Biochemist: The target is a lipocalin-like domain-containing protein from Flavobacteriaceae: MKKPILFLALASMVAFTNCSKDDDDTDPIVGTWVSESSITPEGGETTTYKDIWIFEEDHTGAYTDTTNGQVNRETDFIWTKTDEGYEVDYAEEGVRNNETFTIGELLGETTLEKGGALIAMKE

The starting binder is an antibody Fv: VH: EVQLVQSGAEVKKPGSSVKVSCKASGYTFDRYFIHWVRQAPGQGLEWIGEILTDAGRTNYNQKFKDRATLTVDKSTSTAYMELSSLRSEDTAVYYCARNLFGFFFISIPGIWGQGTLVTVSS VL: DIQMTQSPSSVSASVGDRVTITCKASQGIEYYLAWYQQKPGKSPKLLIYAAGNLASGVPSRFSDSGSGTDFTLTISSLQPEDFATYFCQQYDDLPRTFGGGTKVEIK

Predicted structure:
Amino acid sequence: MKKPILFLALASMVAFTNCSKDDDDTDPIVGTWVSESSITPEGGETTTYKDIWIFEEDHTGAYTDTTNGQVNRETDFIWTKTDEGYEVDYAEEGVRNNETFTIGELLGETTLEKGGALIAMKE
Amino acid sequence: EVQLVQSGAEVKKPGSSVKVSCKASGYTFDRYFIHWVRQAPGQGLEWIGEILTDAGRTNYNQKFKDRATLTVDKSTSTAYMELSSLRSEDTAVYYCARNLFGFFFISIPGIWGQGTLVTVSS
Amino acid sequence: DIQMTQSPSSVSASVGDRVTITCKASQGIEYYLAWYQQKPGKSPKLLIYAAGNLASGVPSRFSDSGSGTDFTLTISSLQPEDFATYFCQQYDDLPRTFGGGTKVEIK
């Protein structure tokens, strides 16, 4: 059974990040990245899927995926900046494979990307 | 109702080009990737690429990168796939498909057009 | 490119039978797999995505299982309208790739 995490708890962690005063010195990966998808079957109710990455200045982070606000999977992670991008090492096995992200741009918005695929947008 | 209506069948000579159209209706065109997939007679499915209709951002299967061009015309809600330097092995049914999800980073062909047969013969 | 290998290439079964189709990825793709049905002369139709999410209008006799590299599609009680070719497709990495298909035929 997946452990539930409320969005409000994650928002509290983001509040600590928002206290930083040196935005020019902050790594652009630091912040909240969201991938949101919705589908409405004909005659049915909307289902919303969200993946959320929160990257912290101290090289920690949290990943959560939800369906209609209900947590499916979650894990803390550690991130490292390398020549290849941002390597993410997830703490909990079986939640998500370790991966390397890069930062890009789409329509003036900052994107999280993996091998050319768009993964999320910065909130 | 979401619909993708493709242009009619074409017969082409080797060395020429073909441009297949895919007119979309029933949804917000700008918010979805359009995929292009082909199927040679009696064969499986082969992904050509995708285009995000708002930004024109494309991802191509490397196999087709030098010959395929994906474009959109937002004013007519129409996507296009052009394939140049045609060969007999390019004979296939060409499909457009709207991505399952809008505003989207996960690319799943969800709703498919009816297909366009392109025949390349001498 | 991630290769998707389907088996069997065809299966003959009777109405009411349980049919199982397998798909193997050449590397781990977690749960980023979709299943399609294609009837002769028709375009493909999405059946299942993201490990167990049935597309709109798909009967509950269709289900899938697996993660990582090994995946199955199950039709719990085959119906006459289920004659078709079935494809898996990974969406973990670019290019998107499909399995070679499994043709389901009635005895």
């Amino acid at each position: 059974m997946k452990k539930p995490i409320l969005f409000l708890a994650l928002a509290s962690m983001v509040a600590f990040t928002n206290c930083s005063k040196d935005d020019d010195d902050t790594d652009p990966i630091v912040g909240t990245w969201v991938s949101e998808s919705s589908i409405t079957p004909e005659g049915g109710e909307t289902t919303t899927y969200k993946d959320i990455w929160i990257f912290e200045e101290d090289h920690t982070g949290a990943y959560t995926d939800t369906t209609n606000g209900q947590v499916n999977r979650e894990t803390d992670f550690i991130w490292t900046k390398t020549d290849e991008g941002y390597e993410v090492d997830y703490a909990e096995e079986g939640v998500r494979n370790n991966e390397t992200f890069t930062i890009g741009e789409l329509l003036g918005e900052t994107t999280l990307e993996k091998g050319g695929a768009l993964i999320a947008m910065k909130e | 109702e979401v619909q993708l209506v493709q242009s009619g069948a074409e017969v082409k000579k080797p060395g020429s080009s073909v441009k297949v159209s895919c007119k979309a209706s029933g949804y917000t065109f700008d918010r979805y990737f359009i995929h292009w997939v082909r199927q040679a007679p009696g064969q499986g499915l082969e992904w050509i690429g995708e285009i995000l209709t708002d930004a024109g951002r494309t991802n191509y299967n490397q196999k087709f990168k030098d010959r395929a061009t994906l474009t959109v015309d937002k004013s007519t809600s129409t996507a296009y796939m052009e394939l140049s330097s045609l060969r007999s092995e390019d004979t296939a049914v060409y499909y457009c498909a709207r991505n399952l999800f809008g505003f989207f980073f996960i690319s799943i062909p969800g709703i498919w057009g009816q297909g366009t047969l392109v025949t390349v013969s001498s | 490119d991630i290769q998707m290998t389907q088996s069997p290439s065809s299966v003959s079964a009777s109405v009411g039978d349980r049919v199982t189709i397998t798909c193997k990825a050449s590397q781990g793709i977690e749960y980023y797999l979709a299943w399609y049905q294609q009837k002769p002369g028709k375009s493909p139709k999405l059946l299942i995505y993201a490990a167990g999410n049935l597309a709109s209008g798909v009967p509950s006799r269709f289900s899938d299982s697996g993660s990582g590299t090994d995946f199955t599609l199950t039709i719990s009680s085959l119906q006459p309208e289920d004659f078709a070719t079935y494809f898996c497709q990974q969406y973990d990495d670019l290019p998107r790739t499909f399995g070679g298909g499994t043709k389901v035929e009635i005895k």

What is the site like?

Structural biologist: It is mostly strands, including target Val34 to Ile39 and a hydrophobic stretch from Ala117 to Met121, with loops contributing Arg96 and Asn97. Numbering is sequential along each chain. All structures and outcomes here are computed, not measured.

Biochemist: Round one puts serine in place of heavy-chain Phe33, which rests against target Leu118. Tighter or looser?

Structural biologist: Looser, by prediction, so the start remains our reference, the best design so far. No reliable pose emerges, but serine is probably too small and polar to cover that leucine.

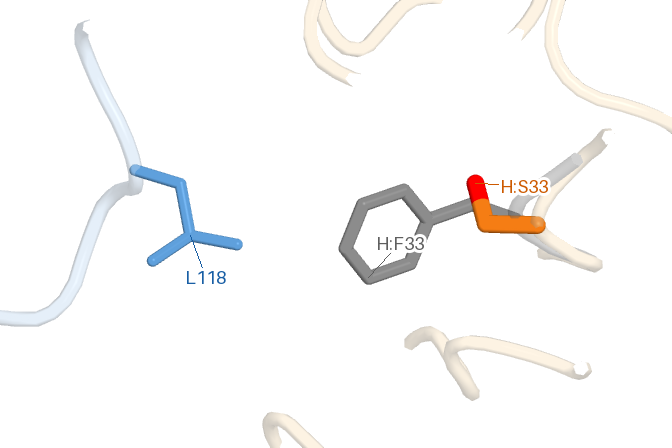
Serine (orange) in place of heavy-chain Phe33 (gray), with target Leu118 (blue). The close-ups each come from a single predicted structure, whose polar contacts are dashed; the discussion ignores those that don't recur across predictions.

Biochemist: Next come phenylalanine in place of heavy-chain Arg57, leucine in place of heavy-chain Asn59 and tyrosine in place of light-chain Asn53. The arginine pairs with target Glu113 and contacts Gly116 and Leu118; the asparagines respectively graze target Gly116 and hydrogen-bond to target Tyr49. Should I expect a boost?

Structural biologist: No, expect a decline. The pose is uncertain; lost polar contacts may matter, but no single edit can be blamed.

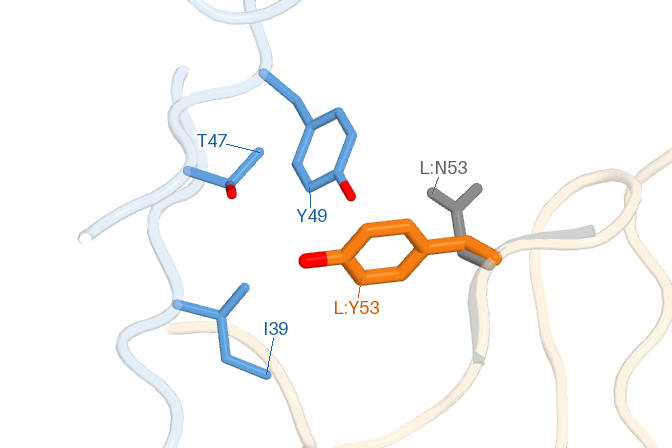
Tyrosine in place of light-chain Asn53, with target Ile39, Thr47 and Tyr49.

Biochemist: Heavy-chain Phe105 lies against target Ser35 and Leu118 through Met121. Does aspartate in its place weaken or strengthen association?

Structural biologist: It is predicted to weaken it. There is no dependable pose, but a charge presumably suits that hydrophobic patch poorly.

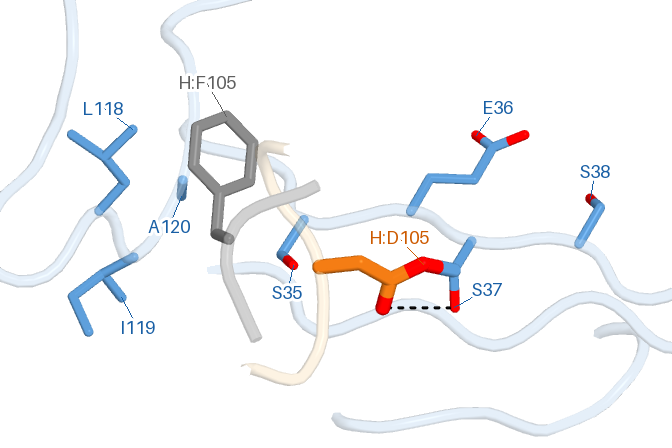
Aspartate in place of heavy-chain Phe105, with target Ser35, Leu118, Ile119 and Ala120.

Biochemist: Is aspartate in place of heavy-chain Gly102, which has no stable contact, a gain or a loss?

Structural biologist: A predicted gain, and it becomes the reference. Aspartate only brushes target Ser38, so contacts explain little; replacing flexible glycine may steady the loop.

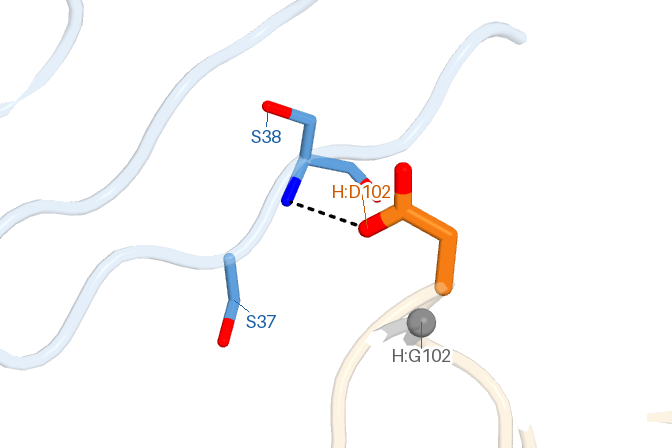
Aspartate in place of heavy-chain Gly102, with target Ser37 and Ser38.

Biochemist: Now tyrosine goes in place of heavy-chain Arg57, the salt-bridge partner of target Glu113. Tighter or looser than the new reference?

Structural biologist: Much looser, as modelled. The pose is unresolved, but neutral tyrosine cannot supply that charge pair, which probably explains the drop.

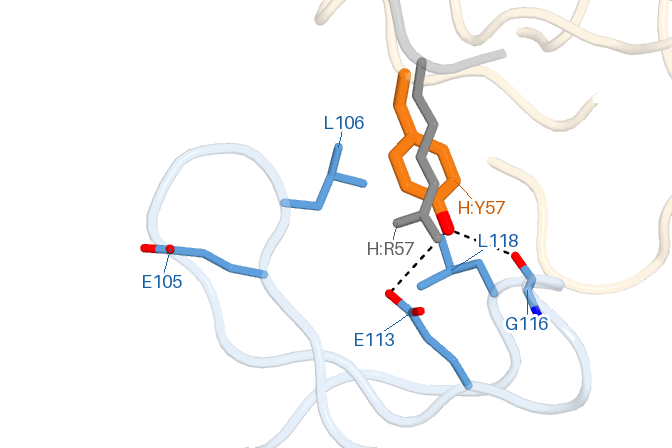
Tyrosine in place of heavy-chain Arg57, with target Glu113, Gly116 and Leu118.

Biochemist: Should threonine in place of heavy-chain Phe105, on that hydrophobic patch, boost binding?

Structural biologist: No, expect little change, so phenylalanine stays. Threonine touches target Leu118 and forms a backbone-to-backbone hydrogen bond with it, perhaps offsetting lost packing here and at heavy-chain Phe104.

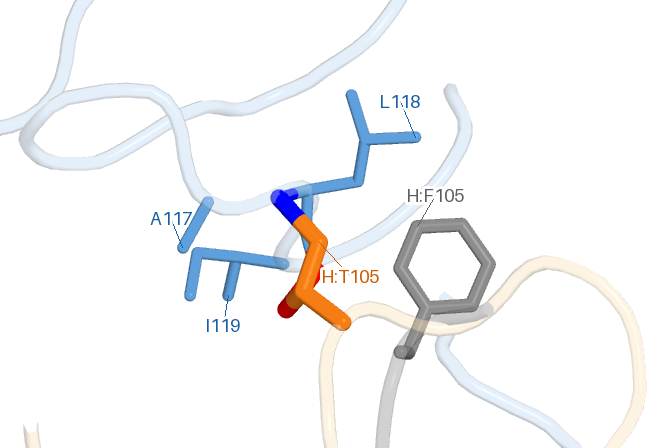
Threonine in place of heavy-chain Phe105, with target Ala117, Leu118 and Ile119.

Biochemist: Round seven puts glutamate in place of heavy-chain Asp102, beside target Ser38; isoleucine in place of heavy-chain Phe104, against target Leu106, Leu118 and Met121; and aspartate in place of light-chain Glu30, against target Arg96 and Asn97. Weaker or stronger?

Structural biologist: Much stronger in the prediction, and all three carry forward. Heavy-chain Glu102 still grazes target Ser38, and the isoleucine keeps only target Leu118. Light-chain Asp30 retains a hydrogen bond to target Asn97's backbone and adds one to its side chain, while light-chain Tyr31 gains bonds to target Asp65 and Arg73. That polar network may help, but the edits' contributions are entangled.

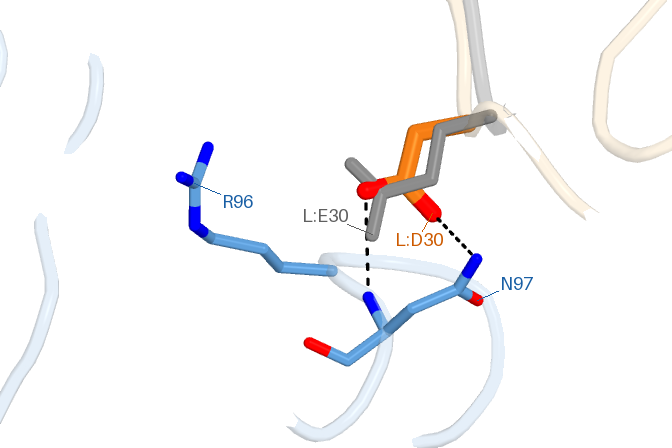
Aspartate in place of light-chain Glu30, with target Arg96 and Asn97.

Biochemist: Light-chain Leu94 sits against target Gly116 and Ala117. Is alanine in its place a gain or a loss?

Structural biologist: A large predicted loss. Alanine merely skims target Gly115, and heavy-chain Arg57 and Asn59 lose their hydrogen bonds to target Gly116's backbone. Leucine's bulk may hold this region in register.

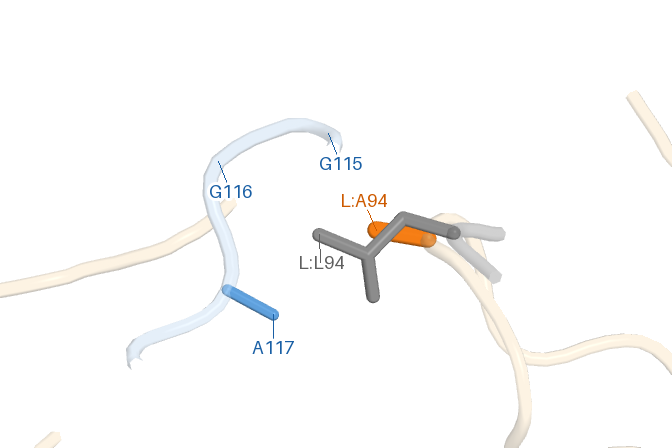
Alanine in place of light-chain Leu94, with target Gly115, Gly116 and Ala117.

Biochemist: Light-chain Tyr31 hydrogen-bonds to target Asp65 and Arg73. With isoleucine in its place, is binding tighter or looser?

Structural biologist: Looser, as computed. Isoleucine scarcely reaches target Arg73, and light-chain Asp30 trades its bonds to target Asn97 for a salt bridge with that arginine. A longer, polar side chain seems better suited here.

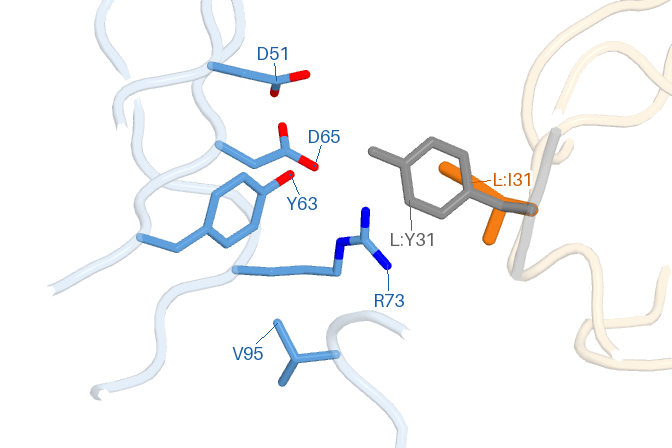
Isoleucine in place of light-chain Tyr31, with target Asp65 and Arg73.

Biochemist: Should I expect a boost from phenylalanine back in place of heavy-chain Ile104, which contacts target Leu118?

Structural biologist: No, expect about the same; isoleucine stays. Phenylalanine only grazes that leucine, and light-chain Tyr31 loses its hydrogen bonds. Apparently neither isoleucine nor those bonds alone explain round seven.

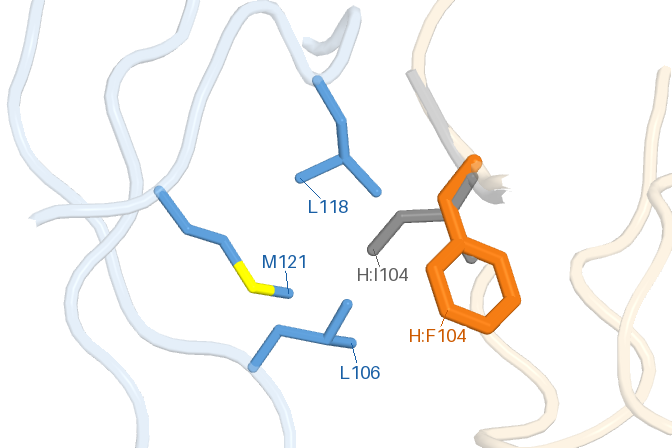
Phenylalanine in place of heavy-chain Ile104, with target Leu106, Leu118 and Met121.

Biochemist: Does serine in place of heavy-chain Phe103, which leans on target Glu36 and Ser37, weaken or strengthen association?

Structural biologist: It strengthens it greatly in the prediction, giving a new reference. Serine nestles against target Ser37 and hydrogen-bonds to it. A small hydroxyl probably suits this polar spot better than an aromatic ring, even though heavy-chain Leu52 and light-chain Tyr49 lose contacts.

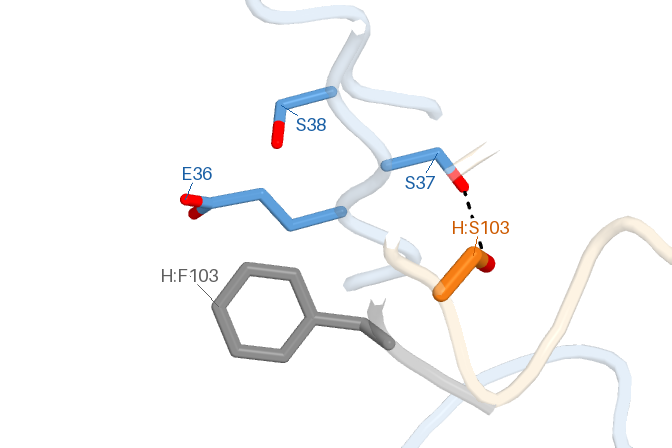
Serine in place of heavy-chain Phe103, with target Glu36, Ser37 and Ser38.

Biochemist: Next are valine in place of heavy-chain Ala55, against target Leu106 and Leu107; leucine in place of heavy-chain Phe105, on the hydrophobic patch; and leucine in place of light-chain Tyr32, hydrogen-bonded to target Arg96. Gain or loss?

Structural biologist: A large computed loss. Valine keeps only target Leu107, heavy-chain Leu105 retains phenylalanine's partners, and light-chain Leu32 makes no lasting contact. Heavy-chain Ile104 and Ile106 also lose packing, so the cost may be shared.

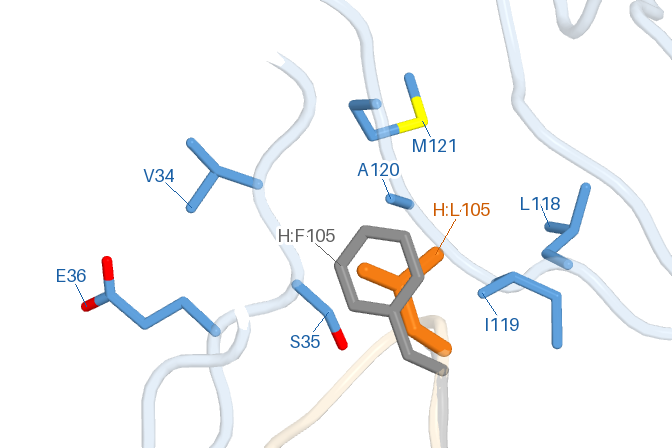
Leucine in place of heavy-chain Phe105, with target Ser35 and Leu118 through Met121.

Biochemist: What about just tryptophan in place of light-chain Tyr32, target Arg96's partner: tighter or looser?

Structural biologist: Neither; predicted affinity roughly matches the reference, which stands. Tryptophan finds no stable contact, suggesting that the bond to target Arg96 is dispensable.

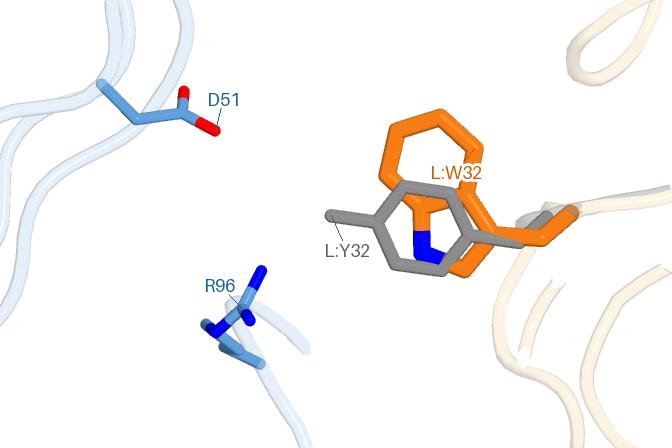
Tryptophan in place of light-chain Tyr32, with target Asp51 and Arg96.

Biochemist: Now take tyrosine in place of heavy-chain Arg57, paired with target Glu113; phenylalanine in place of heavy-chain Ser103, bonded to target Ser37; and arginine in place of light-chain Tyr31, bonded to target Asp65 and Arg73. Is a boost likely?

Structural biologist: No, expect a steep decline. No trustworthy pose emerges, though the result fits the earlier preferences for heavy-chain Arg57 and Ser103.

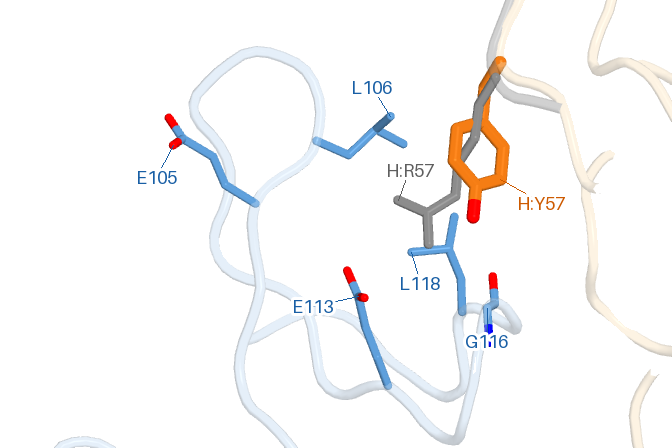
Tyrosine in place of heavy-chain Arg57, with target Leu106, Glu113, Gly116 and Leu118.

Biochemist: Alone, does arginine in place of light-chain Tyr31, the partner of target Asp65 and Arg73, weaken or strengthen association?

Structural biologist: It does neither in the model, so tyrosine stays. Arginine forms a salt bridge with target Asp65 but sits near the target's positive Arg73; attraction and repulsion may cancel.

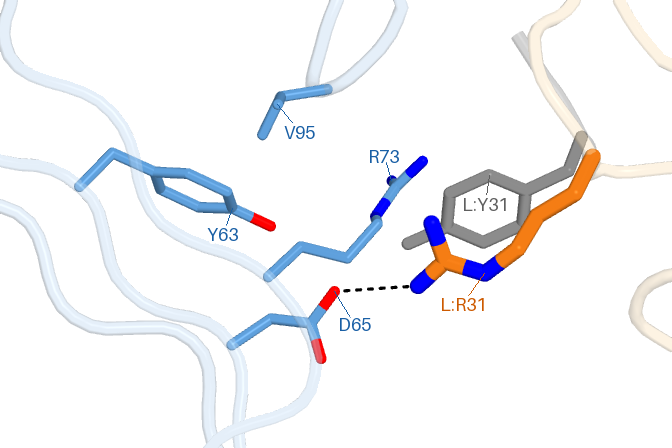
Arginine in place of light-chain Tyr31, with target Asp65 and Arg73.

Biochemist: Light-chain Asp30 bonds to target Asn97's backbone and side chain. Is glutamate in its place a gain or a loss?

Structural biologist: A predicted wash; aspartate stays. Glutamate keeps the backbone bond and touches target Arg96, so either acid seems adequate. That hints at heavy-chain Glu102 mattering in round seven, though no variant isolates it.

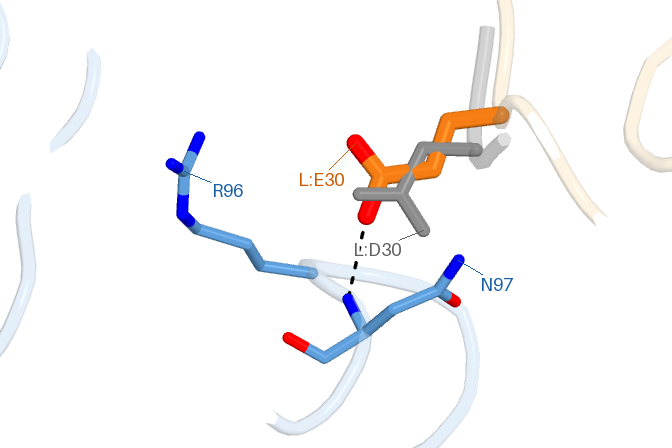
Glutamate in place of light-chain Asp30, with target Arg96 and Asn97.

Biochemist: And glutamate in place of heavy-chain Asp54, which has no consistent contact in the reference: tighter or looser?

Structural biologist: Neither, by prediction, and the reference holds. Glutamate also finds no steady partner, which probably explains the indifference.

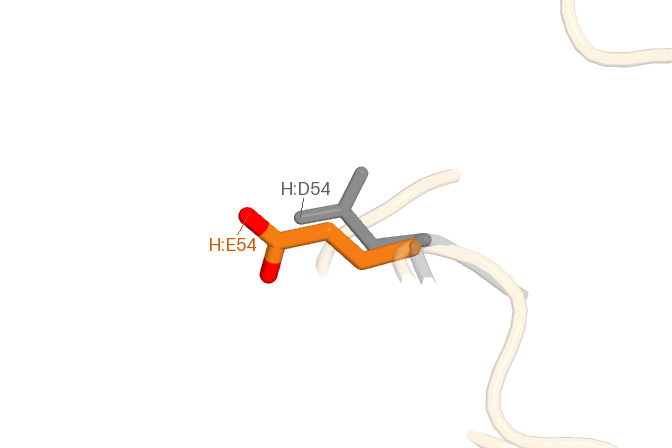
Glutamate in place of heavy-chain Asp54, with no target residue near enough to show.

Biochemist: Which design ranks highest overall?

Structural biologist: The one from round eleven, with heavy-chain Glu102, Ser103 and Ile104 and light-chain Asp30: VH: EVQLVQSGAEVKKPGSSVKVSCKASGYTFDRYFIHWVRQAPGQGLEWIGEILTDAGRTNYNQKFKDRATLTVDKSTSTAYMELSSLRSEDTAVYYCARNLFESIFISIPGIWGQGTLVTVSS VL: DIQMTQSPSSVSASVGDRVTITCKASQGIDYYLAWYQQKPGKSPKLLIYAAGNLASGVPSRFSDSGSGTDFTLTISSLQPEDFATYFCQQYDDLPRTFGGGTKVEIK

It is predicted to bind far better than the start, with a confidently modelled interface.

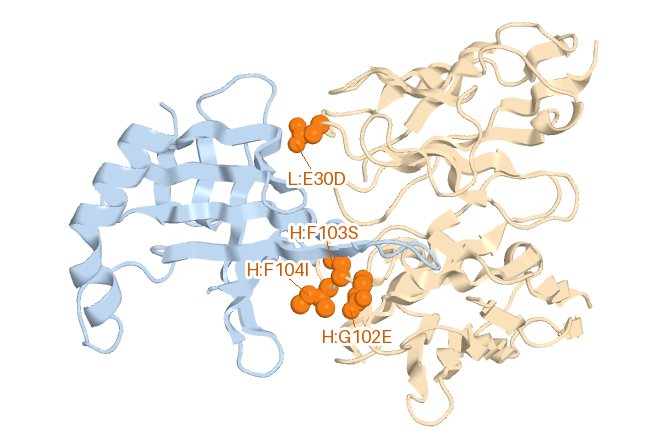
The whole complex, with the target pale blue, the binder pale orange and side chains that differ from the start as orange spheres.

Biochemist: So what does this target want from a binder?

Structural biologist: The predictions favor a positive heavy-chain Arg57 opposite target Glu113, a small polar heavy-chain Ser103 against target Ser37, and an acidic residue over glycine at heavy-chain 102, whose backbone bonds to target Ser38 in the best design. They favor hydrophobic bulk at light-chain Leu94 and heavy-chain Phe33, around target Gly116 to Leu118. Heavy-chain Phe105 covers the hydrophobic strand, although threonine is tolerated. Light-chain 31 does best with a long side chain, tyrosine or arginine, able to bond to target Asp65.

They disfavor an aromatic at heavy-chain 57 or 103, aspartate at heavy-chain 105, isoleucine at light-chain 31, and shrinking light-chain Leu94 or heavy-chain Phe33.